A lone phenylalanine is the only aromatic residue in a site made of helix, strand and loop on an SLH domain-containing protein from Gammaproteobacteria. The binder is an antibody Fv. Every complex here is a computed model, and every outcome is a prediction drawn from such models.

Target sequence, possibly a single domain: MGGKCDVPQYYDIDFPRFDETAQQIAHATGCGIIGDTSLIGAIKPHPVKGYLTRREAVFMAIQGTSLKVTKQEPDTVTVE

Starting binder: VH: QVQLQQPGAELVKPGASVKLSCKASGYTFNSYAIHWVKQRPGRGLEWIGRISTLKDKTAYNEKFKSKATLTVDKPSSTAYMALSSLTSADSAVYYCARNPLVFGRQRFYWGQGTTLTVSS VL: QAVVTQESALTTSPGETVTLTCRSSTGAVTYGYYANWVQEKPDHLFTGLIGGFGYRLPGVPARFSGSLIGDKAALTITGGQTEDEAIYFCALRYNGVLVFGGGTKLTVL

Predicted structure:
Amino acid sequence: MGGKCDVPQYYDIDFPRFDETAQQIAHATGCGIIGDTSLIGAIKPHPVKGYLTRREAVFMAIQGTSLKVTKQEPDTVTVE
Amino acid sequence: QVQLQQPGAELVKPGASVKLSCKASGYTFNSYAIHWVKQRPGRGLEWIGRISTLKDKTAYNEKFKSKATLTVDKPSSTAYMALSSLTSADSAVYYCARNPLVFGRQRFYWGQGTTLTVSS
Amino acid sequence: QAVVTQESALTTSPGETVTLTCRSSTGAVTYGYYANWVQEKPDHLFTGLIGGFGYRLPGVPARFSGSLIGDKAALTITGGQTEDEAIYFCALRYNGVLVFGGGTKLTVL
Repeated sequence: MGGKCDVPQYYDIDFPRFDETAQQIAHATGCGIIGDTSLIGAIKPHPVKGYLTRREAVFMAIQGTSLKVTKQEPDTVTVE
Repeated sequence: QVQLQQPGAELVKPGASVKLSCKASGYTFNSYAIHWVKQRPGRGLEWIGRISTLKDKTAYNEKFKSKATLTVDKPSSTAYMALSSLTSADSAVYYCARNPLVFGRQRFYWGQGTTLTVSS
Repeated sequence: QAVVTQESALTTSPGETVTLTCRSSTGAVTYGYYANWVQEKPDHLFTGLIGGFGYRLPGVPARFSGSLIGDKAALTITGGQTEDEAIYFCALRYNGVLVFGGGTKLTVL
């Protein structure tokens, strides 16, 4: 809480892959999304739309998928 | 500063096995993947596989699944690639390369490579 | 199986801009292919340049940039220098597998 993953911005992302979506969420923000791209990168994410913190955007991206947030820090979110 | 240290050369006999090492140093870190790459003269680069320290997961190029085994010793920050049943086709330079497990920040740092010679 | 294709050789002059390309046999390259660019200099000296498209690795000169141009990944060297003479490989990611291109030999005259 109070880290770089908790800064809000507007999102309108509808990519077919989690790796592209996660890159778009985290690009140039200082918020790191941690995960093994070779295992989870091709998973189709939920679209990410709205005024969201980067952390909230990650939770939206994994809705309806097998992905889970397994660790949270002020500047990172780990997805498995 | 980040370094990946590999032995410069290995000389082995056909039919033997070898275990190549790749020692990471110069930082304190949580998670990364170590990739292994084969280079033969005039034949470009071939990706062998990688091992992730996040879940100790491996992924291999299908061509190398029966040839290579990747392991990691986390306390020493050392990755290993074992190559079995060596032939002259295995003579090559083998690189390790580190990539942090962070989306949007692919940062391959390369080792100097180990020249493996399988004597005929 | 995917094939990654690069120009075999290019020639440039000091101060000029040159662009190297990287094409996938599977179709148009997207950001999800995580195009990586690496430089090889004599005696197997490999230096990572670009990770995941436009991310320049620490210590890499600003004249190197990575991008998506049309359906290909591209490495642009703006104002090339004689020390940039090297072989440049791209690597594309396909669902956890990396595939290297054949490399582009850049000559700087």

Binder residues carry H: or L: for the heavy or light chain and are numbered sequentially along each chain. Target residues have no prefix. Each mutant is built on, and compared with, the best design so far, called the incumbent. The first incumbent is the starting binder, which has no reliably modelled pose.

Problem: What does H:Val102Pro do in CDR-H3?

Solution: Predicted affinity decreases. Neither version settles into a dependable pose, so contacts cannot explain the loss. Valine stays.

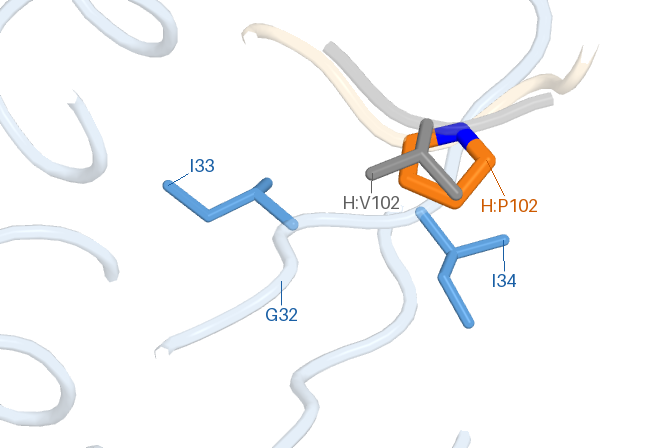
H:Val102Pro beside Gly32, Ile33 and Ile34, with the old side chain gray, the new one orange and target residues blue. Throughout, dashed lines are the polar contacts of just the one model drawn; a bond that most other predictions lack is treated as absent in the text.

Problem: How does L:Tyr31Gln fare in CDR-L1?

Solution: It is predicted to be beneficial, and the mutant becomes the incumbent. The complex now has a credible pose, although the smaller, polar glutamine only grazes Glu20, too little to explain the gain.

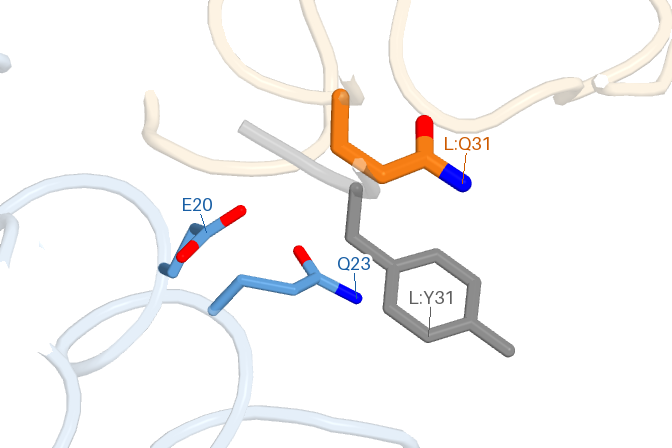
L:Tyr31Gln with Glu20 and Gln23.

Problem: What follows from H:Ser52Asn in CDR-H2?

Solution: Predicted affinity decreases, so serine is kept. Its hydroxyl hydrogen-bonds to Asp36, whereas with asparagine the pose becomes uncertain. The longer amide may fit this spot poorly.

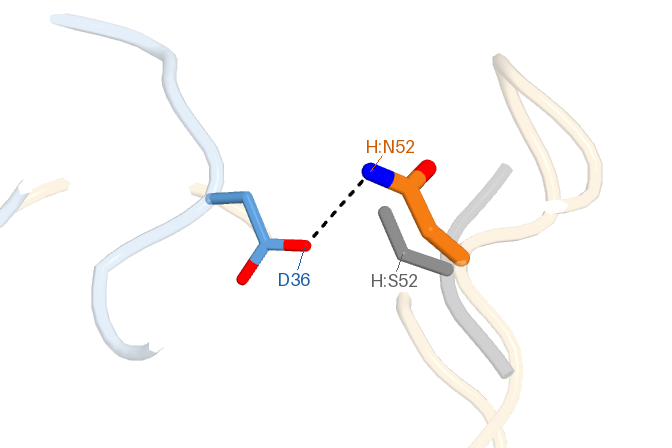
H:Ser52Asn with Asp36.

Problem: What is the effect of H:Leu101Ser in CDR-H3?

Solution: The replacement is predicted to be strongly deleterious and is dropped. Leucine packs against Asp36 while its backbone hydrogen-bonds to that of Gly35, in a target strand. Serine leaves no trustworthy pose, suggesting that the side chain helps hold this backbone pairing in place.

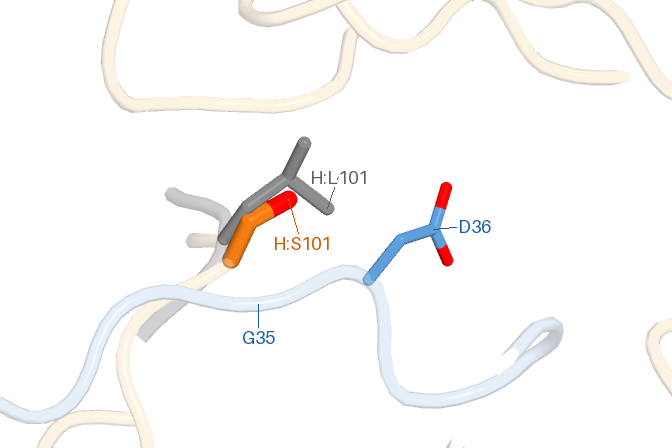
H:Leu101Ser with Gly35 and Asp36.

Problem: How does H:Phe103Ser, in the same loop, compare?

Solution: Predicted affinity decreases sharply, and the incumbent stands. Phenylalanine nestles between helix and strand, against Phe18, Asp19, Ala22, Ile33, Gly35, Thr37 and Ile40, and pairs its backbone with that of Ile33. A small polar side chain presumably cannot fill this largely nonpolar pocket, and the pose is no longer reliable.

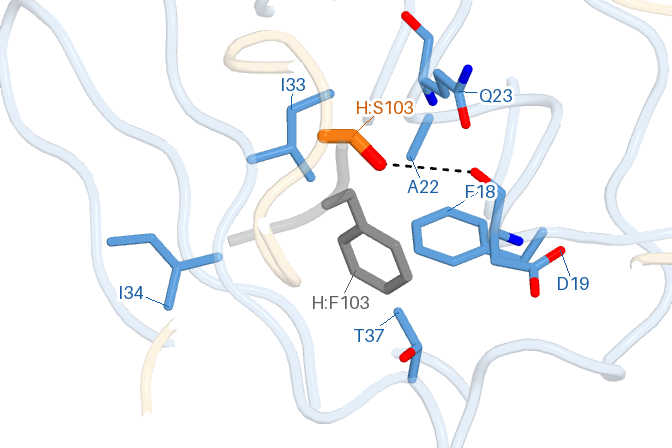
H:Phe103Ser among Phe18, Asp19, Ala22, Gln23, Ile33, Ile34 and Thr37.

Problem: What does L:Phe53Asn do in CDR-L2?

Solution: It is predicted to be neutral and is not adopted. Both side chains rest against Gln23, and asparagine adds a hydrogen bond to it. Elsewhere, H:Phe29 gains packing on Ile34, while L:Tyr55 loses hydrogen bonds to Gln23 and His27. These changes may cancel out.

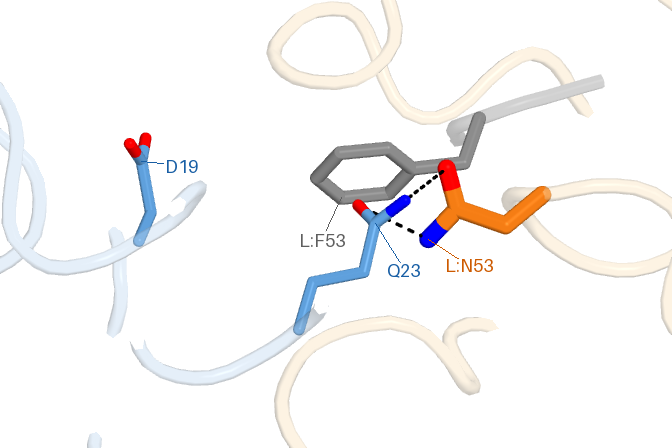
L:Phe53Asn with Asp19 and Gln23.

Problem: What comes of H:Ile34Asp in CDR-H1?

Solution: Predicted affinity increases, giving a new incumbent. Neither side chain keeps in contact with the target, and L:Tyr55 loses its hydrogen bond to His27. The contacts leave this gain unexplained.

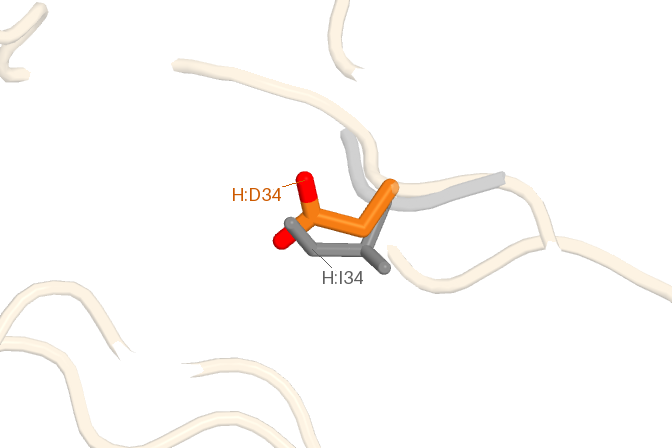
H:Ile34Asp, with no target residue near enough to draw.

Problem: How does the pocket respond to H:Phe103Leu?

Solution: The replacement is predicted to be deleterious, so phenylalanine remains. Leucine preserves the backbone bond to Ile33 and much of the packing, but loses Asp19, Ile34 and Ile40. New packing of L:Tyr34 on Thr37 and L:Phe53 on Glu20 does not compensate. Hydrophobicity apparently falls short without the ring's size and shape.

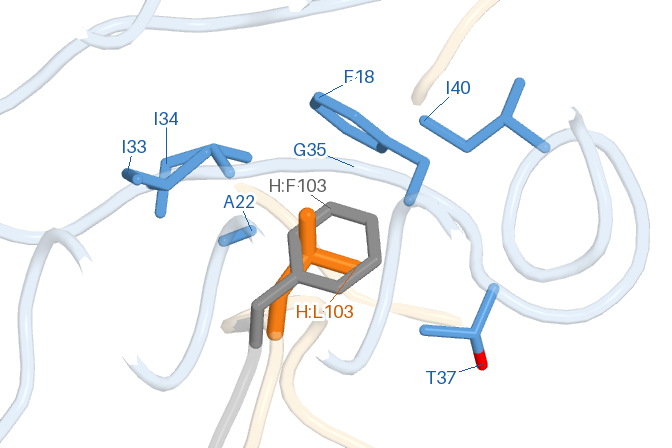
H:Phe103Leu among Phe18, Ala22, Ile33, Ile34, Gly35, Thr37 and Ile40.

Problem: What about H:Phe103Tyr?

Solution: Predicted affinity decreases steeply, and tyrosine is rejected. It keeps the backbone bond to Ile33 and hydrogen-bonds to Thr37, but gives up packing on Phe18, Ile34 and Ile40, while L:Arg93 loses its bond to Thr37. Contacts gained by H:Ser52, H:Val102 and H:Gly104 do not make up for this. The hydroxyl probably keeps the ring from seating against the nonpolar residues.

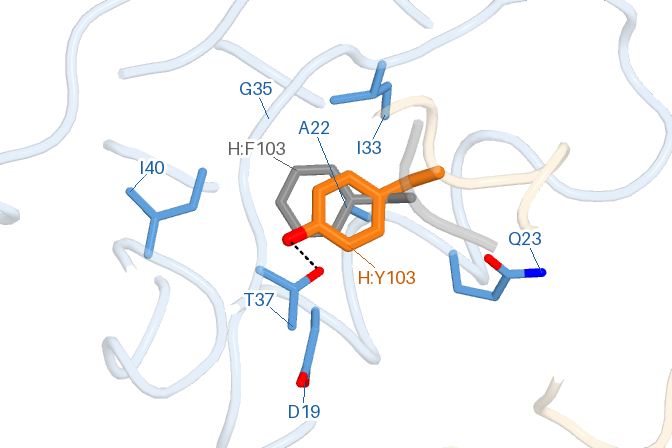
H:Phe103Tyr among Asp19, Ala22, Gln23, Ile33, Gly35, Thr37 and Ile40.

Problem: What does L:Leu57Val do in CDR-L2?

Solution: It is predicted to be beneficial and joins the incumbent. Neither residue has a lasting target contact, but L:Tyr34 now packs on Thr37, and L:Phe53 on Asp19 and Glu20. The effect may be indirect, through the seating of the light chain.

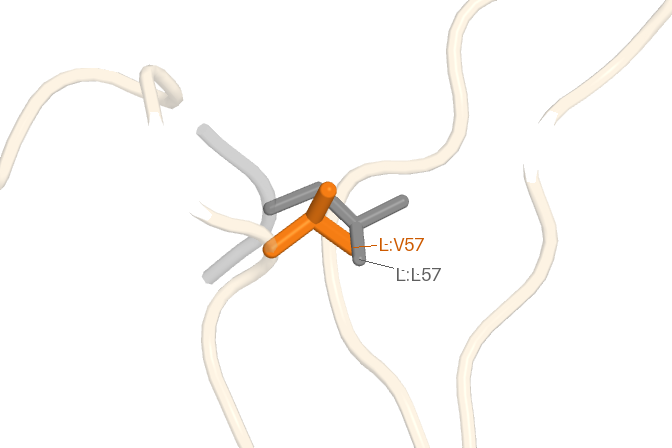
L:Leu57Val, with the old binder laid onto the new pose and no target residue near enough to draw.

Problem: How does H:Ser52Asn fare on this incumbent?

Solution: Predicted affinity again decreases, and serine stays. Here serine only brushes Asp36 and asparagine hydrogen-bonds to it, but H:Gln106 loses its packing on Thr37. The larger side chain may make its bond at the expense of the fit elsewhere.

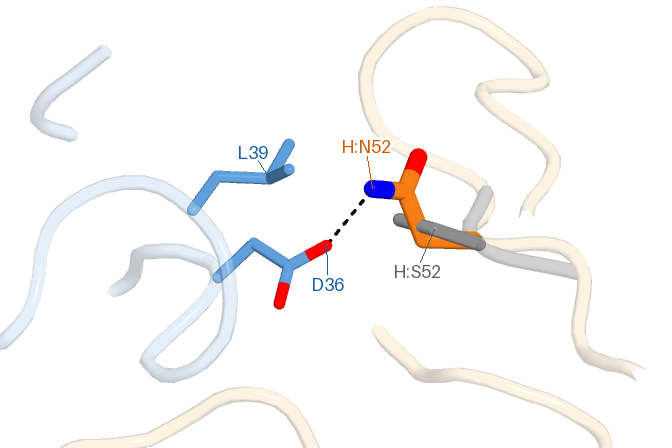
H:Ser52Asn with Asp36 and Leu39.

Problem: What results from H:Gly104Ser + L:Gly32Thr + L:Arg93Ser?

Solution: The combination is predicted to be strongly deleterious and is discarded. In CDR-L3, L:Arg93 hydrogen-bonds to Thr37 and Ser38, whereas the short serine scarcely reaches Ser38. H:Ser104 loses glycine's faint contact with Gln23, L:Thr32 skims Arg17 and Ala42 instead of Arg17 and Asp19, and H:Gln106 gains a bond to Thr37. Losing arginine's bonds is a plausible cause, but no replacement is isolated.

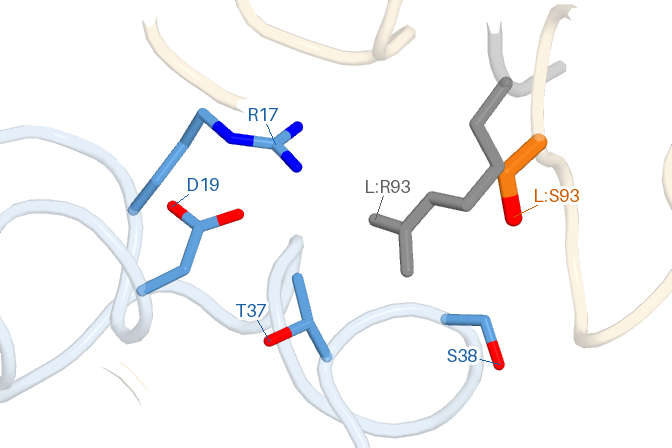
L:Arg93Ser with Arg17, Asp19, Thr37 and Ser38.

Problem: What does L:Gly32Pro do in CDR-L1?

Solution: Predicted affinity decreases greatly, so glycine is retained. Glycine lightly touches Arg17 and Asp19. Proline packs on Arg17, but nearby L:Tyr34 loses its hydrogen bond to Asp19 and its packing on Asp19 and Thr37. Proline's rigid backbone may reshape the loop, outweighing new contacts from H:Leu54 and H:Gln106.

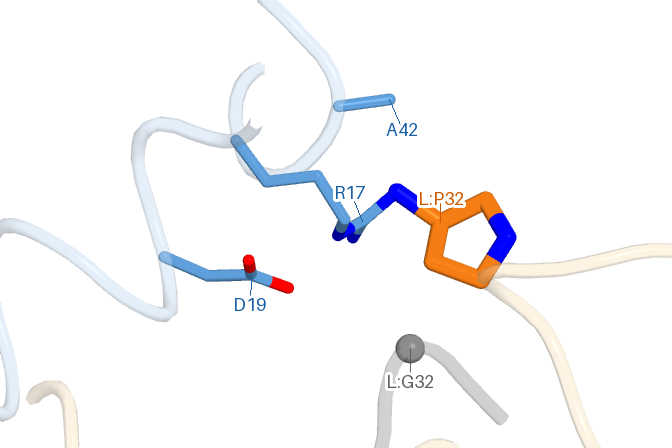
L:Gly32Pro with Arg17, Asp19 and Ala42.

Problem: What is the effect of H:Leu101Val?

Solution: Valine is predicted to be strongly deleterious, and leucine stays. The backbone bond to Gly35 survives, while L:Arg93 loses its bond to Ser38, a modest change for so large a loss. Valine and serine are both shorter than leucine, so reach may matter here.

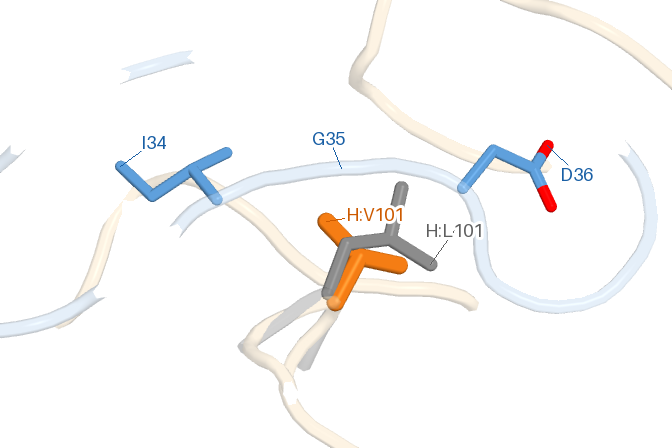
H:Leu101Val with Ile34, Gly35 and Asp36.

Problem: How does L:Gly32Arg compare?

Solution: Predicted affinity is essentially unchanged, and the incumbent stands. Arginine packs on Arg17 but brings like charges together, and L:Phe53 loses its packing on Asp19. Packing and repulsion may balance. The position seems to have room for bulk, which points to backbone restriction as proline's problem.

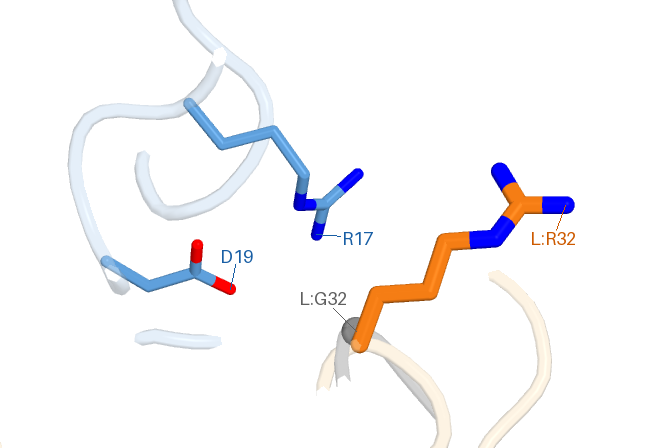
L:Gly32Arg with Arg17 and Asp19.

Problem: What results from H:Lys55Arg + H:Gln106Glu + L:Tyr33Ala?

Solution: Together they are predicted to be beneficial, and all are carried forward. H:Arg55 keeps lysine's packing and salt bridge with Glu80. H:Glu106 keeps glutamine's packing on Thr37 and adds a hydrogen bond, for which a carboxylate is a good acceptor. Neither residue at L:33 steadily contacts the target. Elsewhere, H:Leu54 gains packing on Asp36, and H:Arg105 bonds to the backbone of Ala26 and Cys31. No single replacement can be credited.

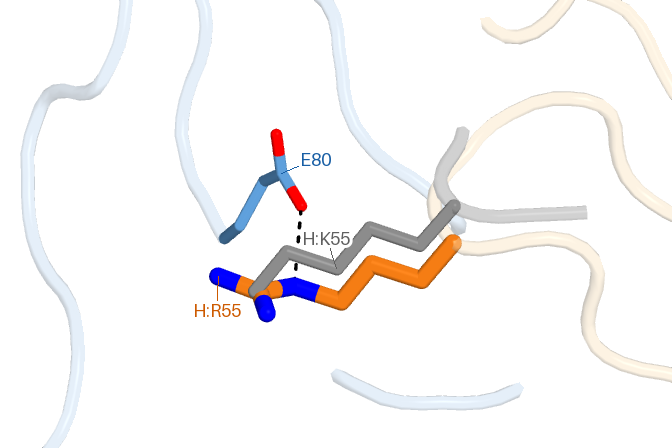
H:Lys55Arg with Glu80.

This mutant is the best overall, with a confidently modelled interface and far higher predicted affinity than the start. It carries H:Ile34Asp + H:Lys55Arg + H:Gln106Glu + L:Tyr31Gln + L:Tyr33Ala + L:Leu57Val.

Final binder: VH: QVQLQQPGAELVKPGASVKLSCKASGYTFNSYADHWVKQRPGRGLEWIGRISTLRDKTAYNEKFKSKATLTVDKPSSTAYMALSSLTSADSAVYYCARNPLVFGRERFYWGQGTTLTVSS VL: QAVVTQESALTTSPGETVTLTCRSSTGAVTQGAYANWVQEKPDHLFTGLIGGFGYRVPGVPARFSGSLIGDKAALTITGGQTEDEAIYFCALRYNGVLVFGGGTKLTVL

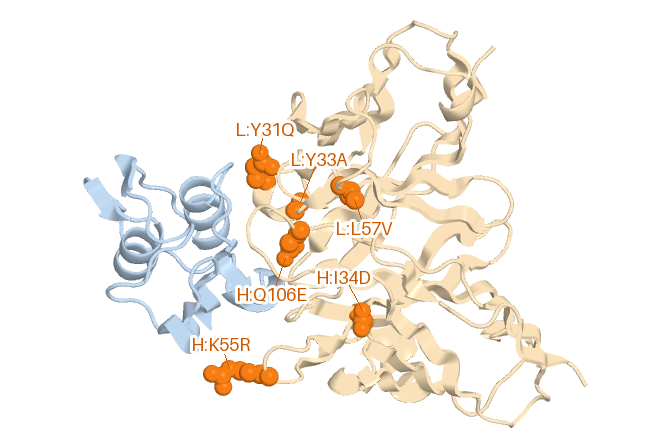
The final complex, with the target pale blue, the binder pale orange and side chains that differ from the start as orange spheres.

Above all, the predictions favor a CDR-H3 that pairs its backbone with Ile33 and Gly35, with phenylalanine at H:103 filling the pocket beside Phe18 and leucine at H:101. Around this core, they favor serine at H:52 beside Asp36.

The final model also meets Asp36 and Glu80 with positive charges at H:50 and H:55, Thr37 and Ser38 with hydrogen bonds from H:Glu106 and L:Arg93, and the target backbone with H:Arg105. L:Tyr34 bonds to Asp19, while L:Phe53, a more forgiving position, rests on the helix. The individual worth of most of these contacts is untested. Replacements with little or no direct contact, at L:31, H:34 and L:57, also raise predicted affinity.

The predictions disfavor smaller or hydroxyl-bearing side chains at H:103, shorter ones at H:101, asparagine at H:52, and proline at L:32 or, on the starting binder, H:102. They do not reward an added hydrogen bond that comes at the cost of existing packing.